Substitutions in a nanobody designed against molbindin

The target is molbindin, a bacterial molybdate/tungstate-binding protein.

Target sequence: MNISARNLLSGKVTTVRKGAINSEVELSLDGGETIAAVITNASLEEMGIKEGMEAFALVKAPLVIIAKGNTGLKFSARNVLQGTVKKIAQGSVNAEISIQLQGSGIITSIITKGSVAAMALQEGDQVSAIFKASSVILAVKA

Starting nanobody, numbered sequentially along its chain: DVQLQESGGGLVQAGGSLRLSCAASGSISDFRYLGWWRQAPGKEREFVARISTDGRPYLADSVKGRFTISIDSAENTLALQMNRLKPEDTAVYYCFALDSYTYWGQGTQVTVSS

Here is the predicted structure of the unmutated complex.
Amino acid sequence: MNISARNLLSGKVTTVRKGAINSEVELSLDGGETIAAVITNASLEEMGIKEGMEAFALVKAPLVIIAKGNTGLKFSARNVLQGTVKKIAQGSVNAEISIQLQGSGIITSIITKGSVAAMALQEGDQVSAIFKASSVILAVKA
Amino acid sequence: DVQLQESGGGLVQAGGSLRLSCAASGSISDFRYLGWWRQAPGKEREFVARISTDGRPYLADSVKGRFTISIDSAENTLALQMNRLKPEDTAVYYCFALDSYTYWGQGTQVTVSS
């Protein structure tokens, strides 16, 4: 797929909650994970998004926050996906973290090397991938 | 700190039914999702079903039409009604509750004999 976003996750639309200007759309992934996206009502109508459709969630890797273990915090971000660190690819300043979700999905985060060290993050760690519903771009087949 | 405890597992003949329950130490209405996973011997964990706190269920294709997930707010419990059980449904069943962190139960054994 010729798209620069590191995360492209396929799922089924299971909930559409229409608001006054924006709508929240929930996708279900094959492992039962839920991704919420907030899009304009205009986009919802133009794309023809309805429950039961296949759709894709796109998220830029730098917008994905990693939390290790139970932080004791509640997050306003709608998306909190549990997973296991599969790979840590170190660069000069940043590291690319691949997180295996409960199903087949993999989500990628980009964080600083300092964060990797401070968190003592390593392969096999149980983590949460955290990102805002407004940071999710939905795509459907044309 | 949330504690989850499953009950209702056991041995059942193929074609039979079981009802699993999951009791939570905190209010289940405080979670975004509640659900069930299972793990059969020698296999990876498999998603079974989840339900959002507004009552919207989602079931894996392998159990659609046979299993029903529900919340009983008065009893503060999550339930999984399992009908027309097959030997391949044999597994340890774990309930989970999700908010900003996922809490897991200890598991309950379901064995379906042919």
């Amino acid at each position: 797929m010729n798209i620069s976003a590191r995360n492209l996750l396929s799922g089924k639309v299971t909930t559409v909650r229409k608001g006054a200007i924006n709508s929240e759309v929930e996708l279900s992934l094959d492992g039962g994970e839920t991704i919420a996206a907030v899009i304009t009502n205009a986009s919802l109508e133009e794309m023809g998004i309805k429950e039961g459709m296949e759709a894709f969630a796109l998220v830029k890797a730098p917008l994905v926050i990693i939390a290790k273990g139970n932080t004791g915090l509640k997050f306003s971000a709608r998306n909190v996906l549990q997973g296991t660190v599969k790979k840590i690819a170190q660069g000069s300043v940043n590291a690319e973290i691949s997180i295996q979700l409960q199903g087949s999905g993999i989500i990628t985060s980009i964080i600083t090397k300092g964060s990797v060290a401070a968190m003592a993050l390593q392969e096999g760690d149980q983590v949460s991938a955290i990102f805002k519903a407004s940071s999710v771009i939905l795509a459907v087949k044309a | 700190d949330v504690q989850l405890q499953e009950s209702g597992g056991g041995l059942v003949q193929a074609g039979g039914s079981l009802r699993l329950s999951c009791a939570a130490s905190g209010s289940i209405s405080d979670f975004r999702y509640l659900g069930w996973w299972r793990q059969a011997p020698g296999k990876e964990r498999e998603f079974v079903a989840r339900i959002s706190t507004d009552g919207r269920p989602y079931l894996a294709d392998s159990v659609k039409g046979r299993f029903t997930i529900s919340i009983d707010s008065a009893e503060n419990t999550l339930a999984l009604q399992m009908n027309r059980l097959k030997p391949e449904d044999t597994a340890v069943y774990y309930c989970f509750a999700l908010d900003s962190y996922t809490y897991w139960g200890q598991g309950t054994q379901v064995t379906v004999s042919s």

All structures and binding effects described here are computed predictions, not measurements.

1. In the starting nanobody, Asp54 of CDR2 forms a salt bridge with target Arg17, and Tyr103 of CDR3 grazes target Asn70. How does a variant with Asp54Ser and Tyr103Arg fare?

Result: It ranks far worse, with no reliable binding pose, so the start remains the working design. Either substitution could be responsible, or both, since each makes the nanobody more positive.

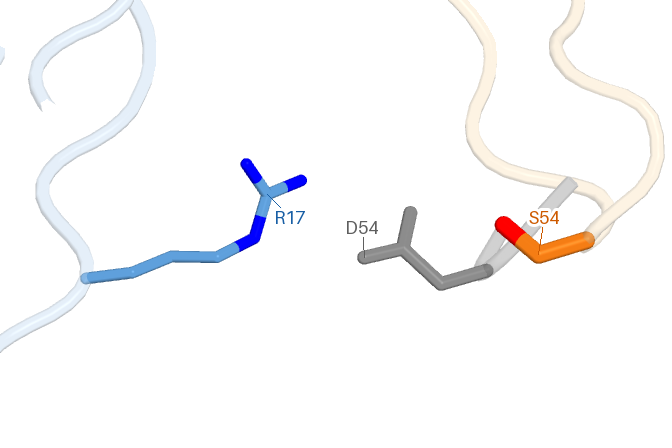
Asp54Ser near target Arg17, with the old side chain in gray, the new one in orange and the target in blue. Each close-up shows one of several predicted models, with close polar atoms joined by dashes; some don't hold up in repeat predictions, and the text doesn't count them.

2. Binder Arg56 in CDR2 rests on target Thr15 and pairs with target Glu51, but lies near the like charge of target Arg17. What does Arg56Ser do?

Result: The calculation disfavors it and cannot place the nanobody with confidence. The salt bridge and packing probably outweigh any repulsion from Arg17.

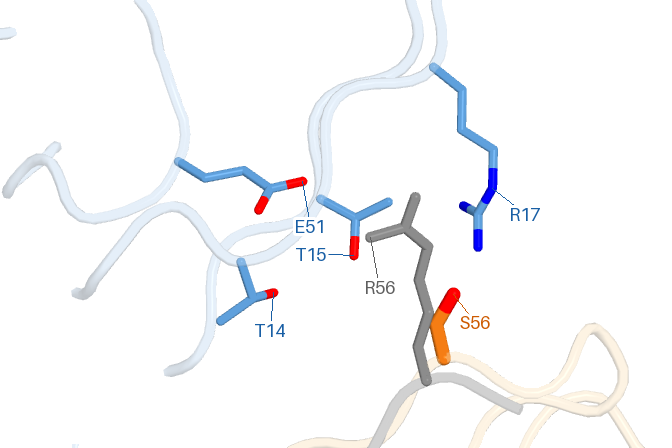
Arg56Ser with target Thr14, Thr15, Arg17 and Glu51.

3. The ring of binder Tyr58 in CDR2 lies against the target's strand residues Thr14 and Ser28. What follows from Tyr58Asp?

Result: This variant ranks far worse and lacks a dependable pose. A short, charged side chain likely cannot cover the strand surface as the ring does.

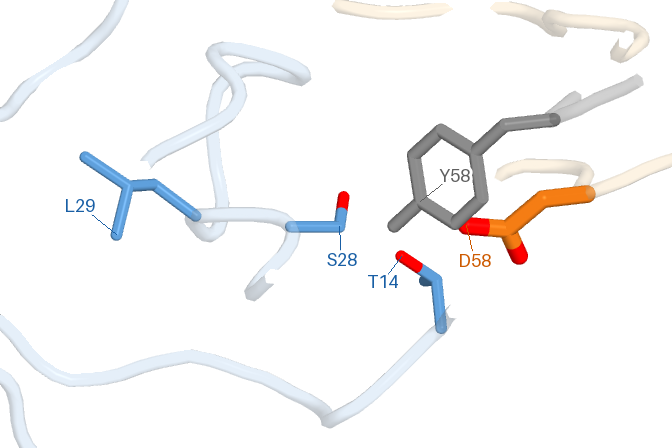
Tyr58Asp beside target Thr14, Ser28 and Leu29.

4. Binder Arg50 in CDR2 hydrogen-bonds to target Ser28, Thr34 and the backbone of Gly32. How does Arg50Tyr compare?

Result: It is strongly disfavored, and its placement is uncertain. Tyrosine's hydroxyl probably cannot reproduce the spread of hydrogen bonds that arginine's guanidinium group donates.

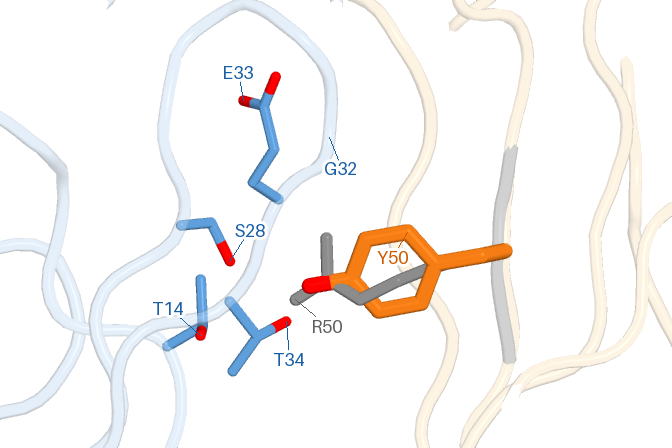
Arg50Tyr, overlaid on the working design's pose, with target Ser28, Gly32 and Thr34.

5. Binder Arg32 in CDR1 lies against target Arg78 despite their like charges and hydrogen-bonds to its backbone, while binder Tyr58 covers target Thr14 and Ser28. What happens with Arg32Ile plus Tyr58His?

Result: The pair ranks far worse, and no convincing complex emerges. Isoleucine's side chain cannot hydrogen-bond and histidine offers a smaller ring, but their effects cannot be separated.

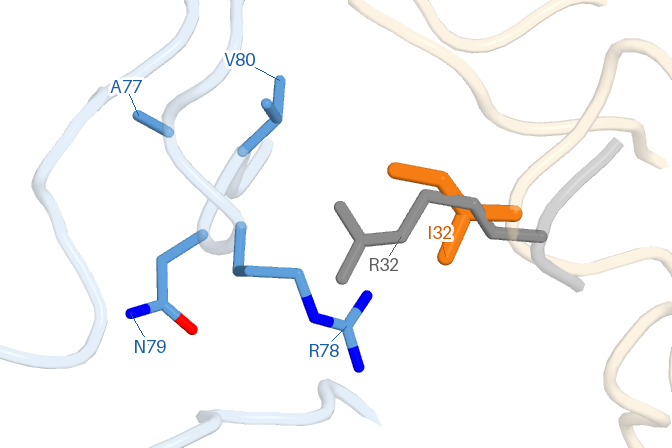
Arg32Ile near target Ala77, Arg78, Asn79 and Val80.

6. Binder Tyr101 in CDR3 sits against a target loop at Gly69 and Asn70. What is the effect of Tyr101Ser?

Result: The calculation strongly disfavors it and finds no trustworthy pose. Glycine leaves the loop's backbone open to a flat ring, and serine is probably too small to cover it.

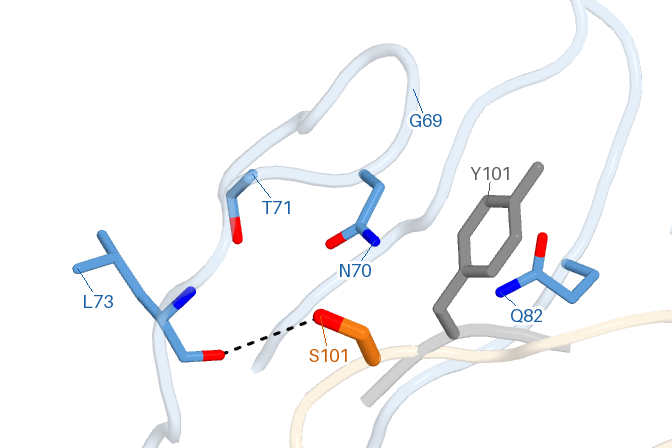
Tyr101Ser with target Gly69, Asn70 and their neighbors.

7. Binder Asp99 in CDR3 makes a salt bridge with target Lys74. Where does Asp99Tyr rank?

Result: It ranks better and becomes the working design. Tyr99 lies against Lys74, while binder Arg32 loses its hydrogen bond to the target Arg78 backbone. The salt bridge may have been worth little, since charged groups pay a price for shedding water.

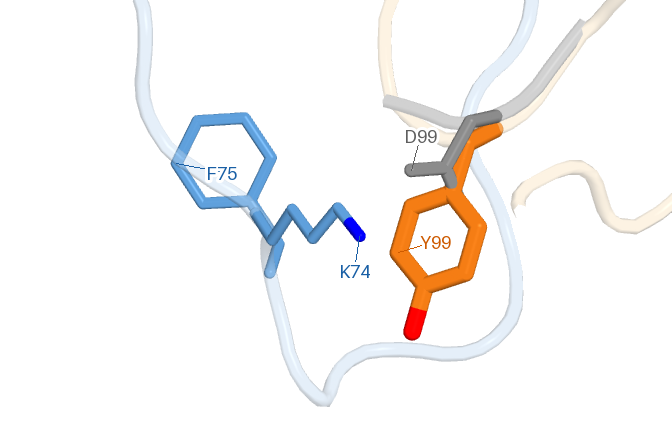
Asp99Tyr beside target Lys74 and Phe75.

8. Binder Asp54 pairs with target Arg17, and binder Tyr99 now leans on target Lys74. What do Asp54Arg and Tyr99Phe do together?

Result: The ranking is essentially unchanged, and neither substitution is kept. Phe99 still contacts Lys74, Arg54 only brushes Arg17, and binder Arg56 is no longer close to Arg17. Unless opposing effects cancel, neither the Asp54 salt bridge nor the Tyr99 hydroxyl seems essential.

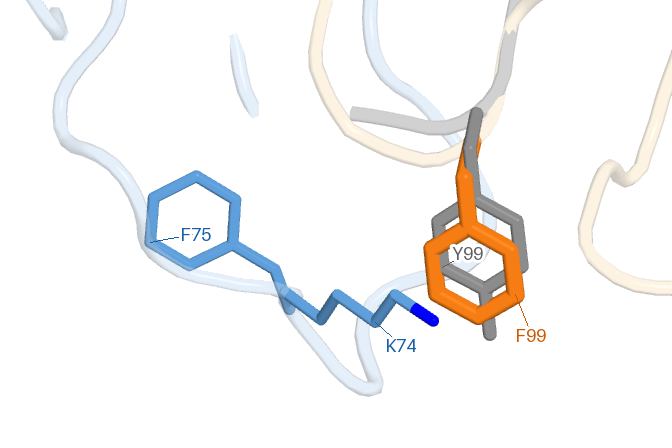
Tyr99Phe beside target Lys74 and Phe75.

9. In the binder's CDR3, Tyr101 contacts target Gly69 and Asn70, while Thr102 now scarcely reaches target Gln82. How do Tyr101Trp and Thr102Ile fare?

Result: The calculation favors the pair, and both enter the working design. Trp101 keeps the loop contacts and extends to target Gln82 and Gln126, while Ile102 settles against Gln82. Binder Tyr33 gains a hydrogen bond to target Thr34, and binder Tyr58 reaches target Gly32. Binder Arg32 regains its bond to the target Arg78 backbone, but loses its packing there and its bonds to the backbone of target Phe75 and Ala77. Broader packing by CDR3 plausibly explains the gain, though neither substitution can be credited alone.

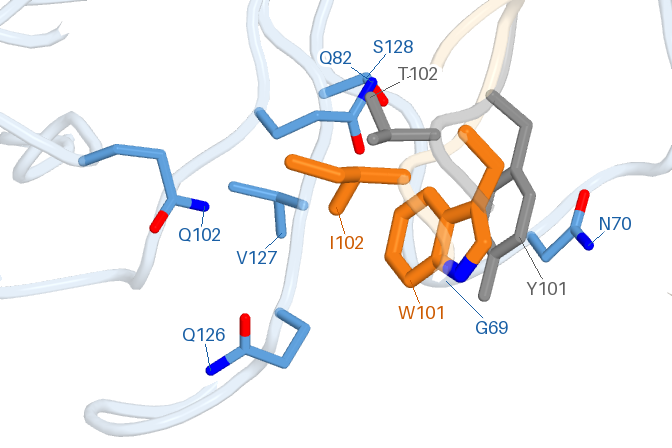
Tyr101Trp and Thr102Ile among target residues including Gly69, Asn70, Gln82 and Gln126.

10. Binder Tyr99 rests against target Lys74. What comes of Tyr99Arg?

Result: The variant ranks far worse, without a credible pose. Repulsion between the new arginine and Lys74 is a likely cause.

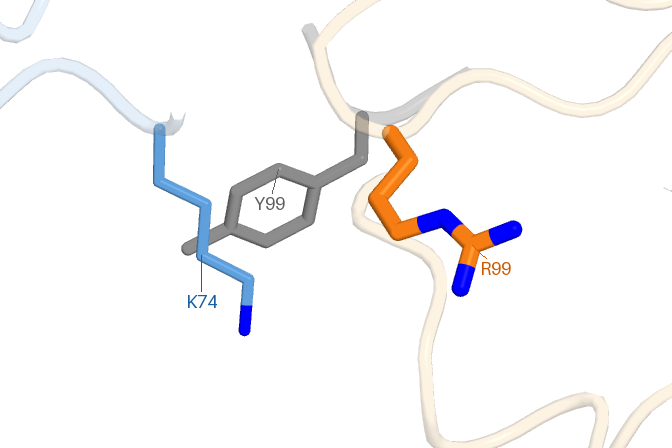
Tyr99Arg next to target Lys74.

11. Binder Leu98 in CDR3 contacts target Gln82, and its neighbor Tyr99 contacts target Lys74. How does Leu98Val with Tyr99Ile compare?

Result: It ranks better, and both substitutions are carried forward. Val98 only skims Gln82, and Ile99 has no persistent target contact. In the binder's framework, Trp37 now meets target Gly103 and Arg45 hydrogen-bonds to target Gln102. Binder Arg50 gains packing against target Gly32, although it and binder Tyr33 lose their hydrogen bonds to target Thr34. The substituted residues' own contacts do not explain the gain; the nanobody may be seated a little differently.

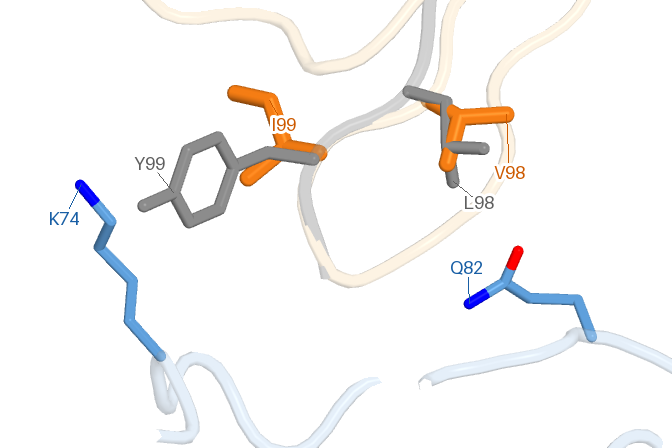
Leu98Val and Tyr99Ile with target Lys74 and Gln82.

12. Binder Tyr33 in CDR1 lies on target Thr34. Binder Arg50 hydrogen-bonds to target Ser28 and the backbone of Gly32, which it also rests against. What happens with Tyr33Phe and Arg50Gln?

Result: The combination is strongly disfavored, leaving the pose unresolved. The shorter, neutral glutamine may fail to reach arginine's partners, but losing the tyrosine hydroxyl could also matter.

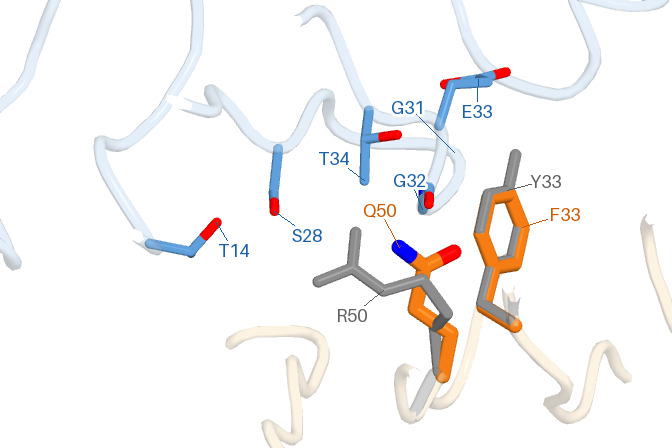
Arg50Gln and Tyr33Phe, overlaid on the working design's pose, with target Ser28, Gly32 and Thr34.

13. With binder Tyr33 against target Thr34, what does Tyr33Trp do on its own?

Result: It ranks far worse, although Trp33 still contacts Thr34. Binder Arg50 regains its hydrogen bond to Thr34 but loses packing against target Gly32, and binder Arg56 trades its contact with target Thr15 for a bond to the target Thr14 backbone. These exchanges do not clearly explain so large a drop; perhaps the bulkier ring disturbs the fit nearby.

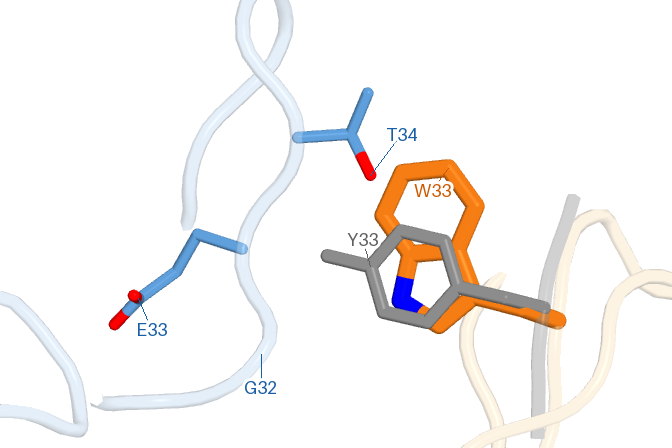
Tyr33Trp beside target Gly32, Glu33 and Thr34.

14. Binder Arg56 contacts target Thr15 and pairs with target Glu51, while binder Tyr103 now hydrogen-bonds to target Asn70. Where does Arg56Asn with Tyr103Leu rank?

Result: Far worse than the working design, with no well-defined pose. Both substitutions remove groups that make polar contacts. The result with serine at position 56 suggests that losing arginine contributes, but leucine's share is unknown.

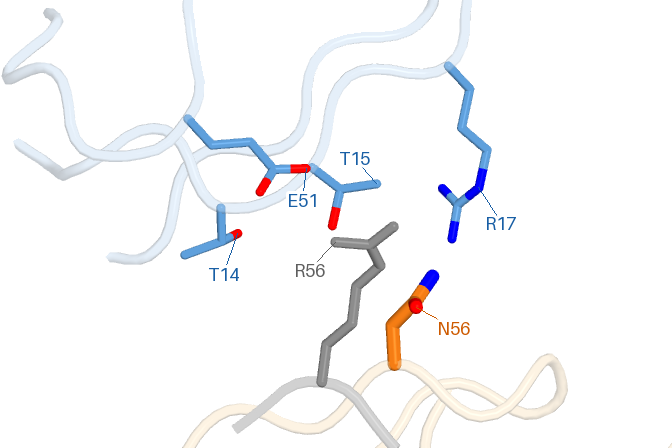
Arg56Asn with target Thr14, Thr15, Arg17 and Glu51.

15. Binder Arg50 bonds to target Ser28 and Gly32, and binder Trp101 spans target Gly69, Asn70, Gln82, Gln126 and Val127. What follows from Arg50Lys and Trp101Val?

Result: The calculation strongly disfavors them and settles on no reliable arrangement. Lysine keeps the charge without arginine's hydrogen-bonding geometry, and valine covers much less surface than tryptophan, so either may be at fault.

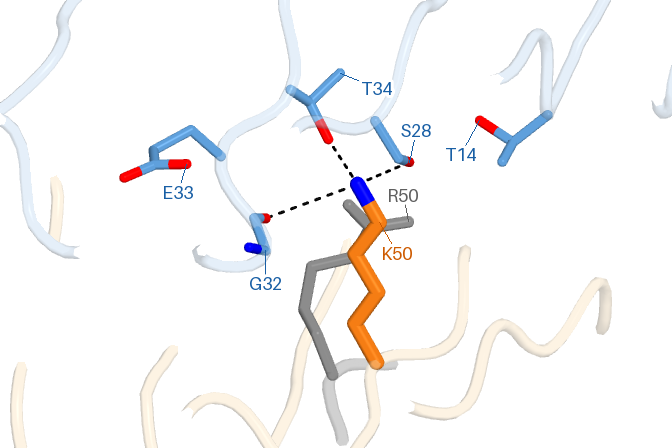
Arg50Lys with target Ser28, Gly32, Thr34 and their neighbors.

16. Binder Trp101 stretches from the target loop at Gly69 and Asn70 to strand residues Gln82, Gln126 and Val127. How does the reversal Trp101Tyr fare?

Result: It ranks far worse and cannot be placed with confidence. This isolates the value of tryptophan, whose larger ring system probably bridges loop and strands better. Tyrosine supported a pose earlier, so its effect appears to depend on the neighboring CDR3 residues.

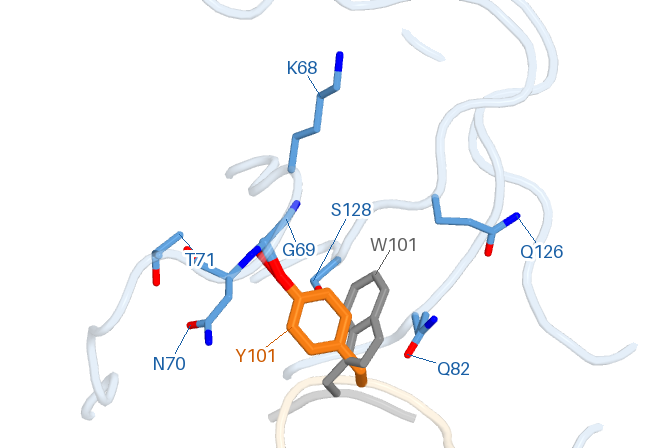
Trp101Tyr among target residues including Gly69, Asn70, Gln82 and Gln126.

17. Binder Tyr58 covers target Thr14, Ser28 and Gly32, while binder Val98 lightly touches target Gln82. What is the effect of Tyr58Asn with Val98Tyr?

Result: This variant is strongly disfavored, and its binding geometry is unclear. Losing the ring at position 58 probably hurts, as with aspartate, and tyrosine at position 98 might also crowd CDR3.

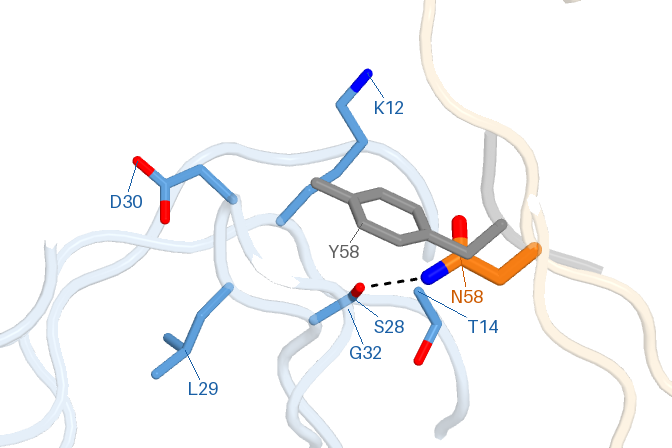
Tyr58Asn near target Thr14, Ser28, Asp30 and Gly32.

18. Binder Tyr33 rests on target Thr34, and binder Tyr58 on target Thr14, Ser28 and Gly32. What do Tyr33Val and Tyr58Arg do?

Result: Together they rank far worse and yield no dependable complex. Lost aromatic packing is a plausible reason, though the cost cannot be assigned to either site.

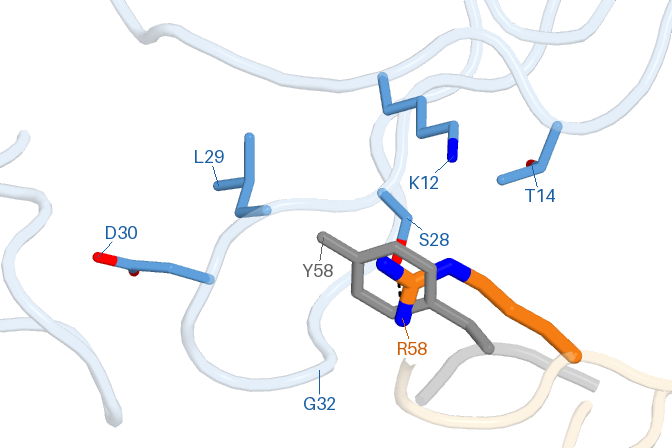
Tyr58Arg near target Lys12, Thr14, Ser28 and Gly32.

The best design overall is variant 11, which carries Leu98Val, Asp99Ile, Tyr101Trp and Thr102Ile relative to the start. It ranks far better than the starting nanobody, and its interface is predicted with confidence.

Final sequence: DVQLQESGGGLVQAGGSLRLSCAASGSISDFRYLGWWRQAPGKEREFVARISTDGRPYLADSVKGRFTISIDSAENTLALQMNRLKPEDTAVYYCFAVISWIYWGQGTQVTVSS

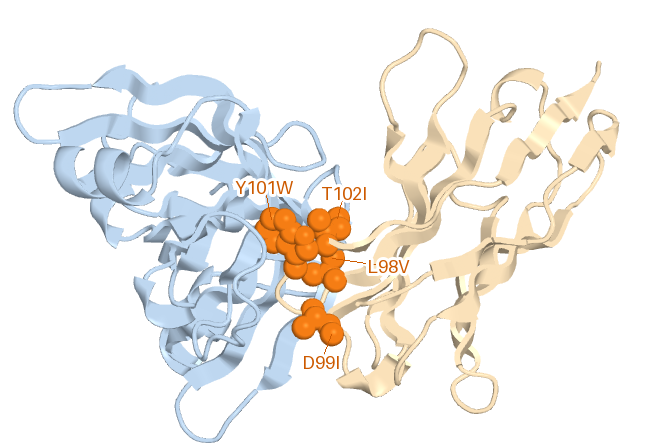
The final complex, with the target in pale blue, the binder in pale orange and the side chains that differ from the start as orange spheres.

Against molbindin, the predictions favor a CDR3 with tryptophan at position 101, reaching from the target's Gly69 and Asn70 to its Gln82, Gln126 and Val127. They favor an uncharged residue at binder position 99, which need not touch the target. Binder Val98 and Ile102 belong to favored combinations, but neither is tested alone.

In CDR1 and CDR2, the predictions favor keeping Arg50 for hydrogen bonds to target Ser28 and Gly32, Arg56 for its salt bridge with target Glu51, Tyr58 over target Thr14 and Ser28, and Tyr33 against target Thr34. The salt bridge from binder Asp54 appears less important. Framework residues Trp37, Arg45 and Phe47 also meet target loops in the model, though no variant tests them.

The calculation disfavors arginine at binder position 99 near target Lys74, smaller residues at 101, tryptophan at 33, and every variant tried that gives up the binder's Arg50, Arg56 or Tyr58.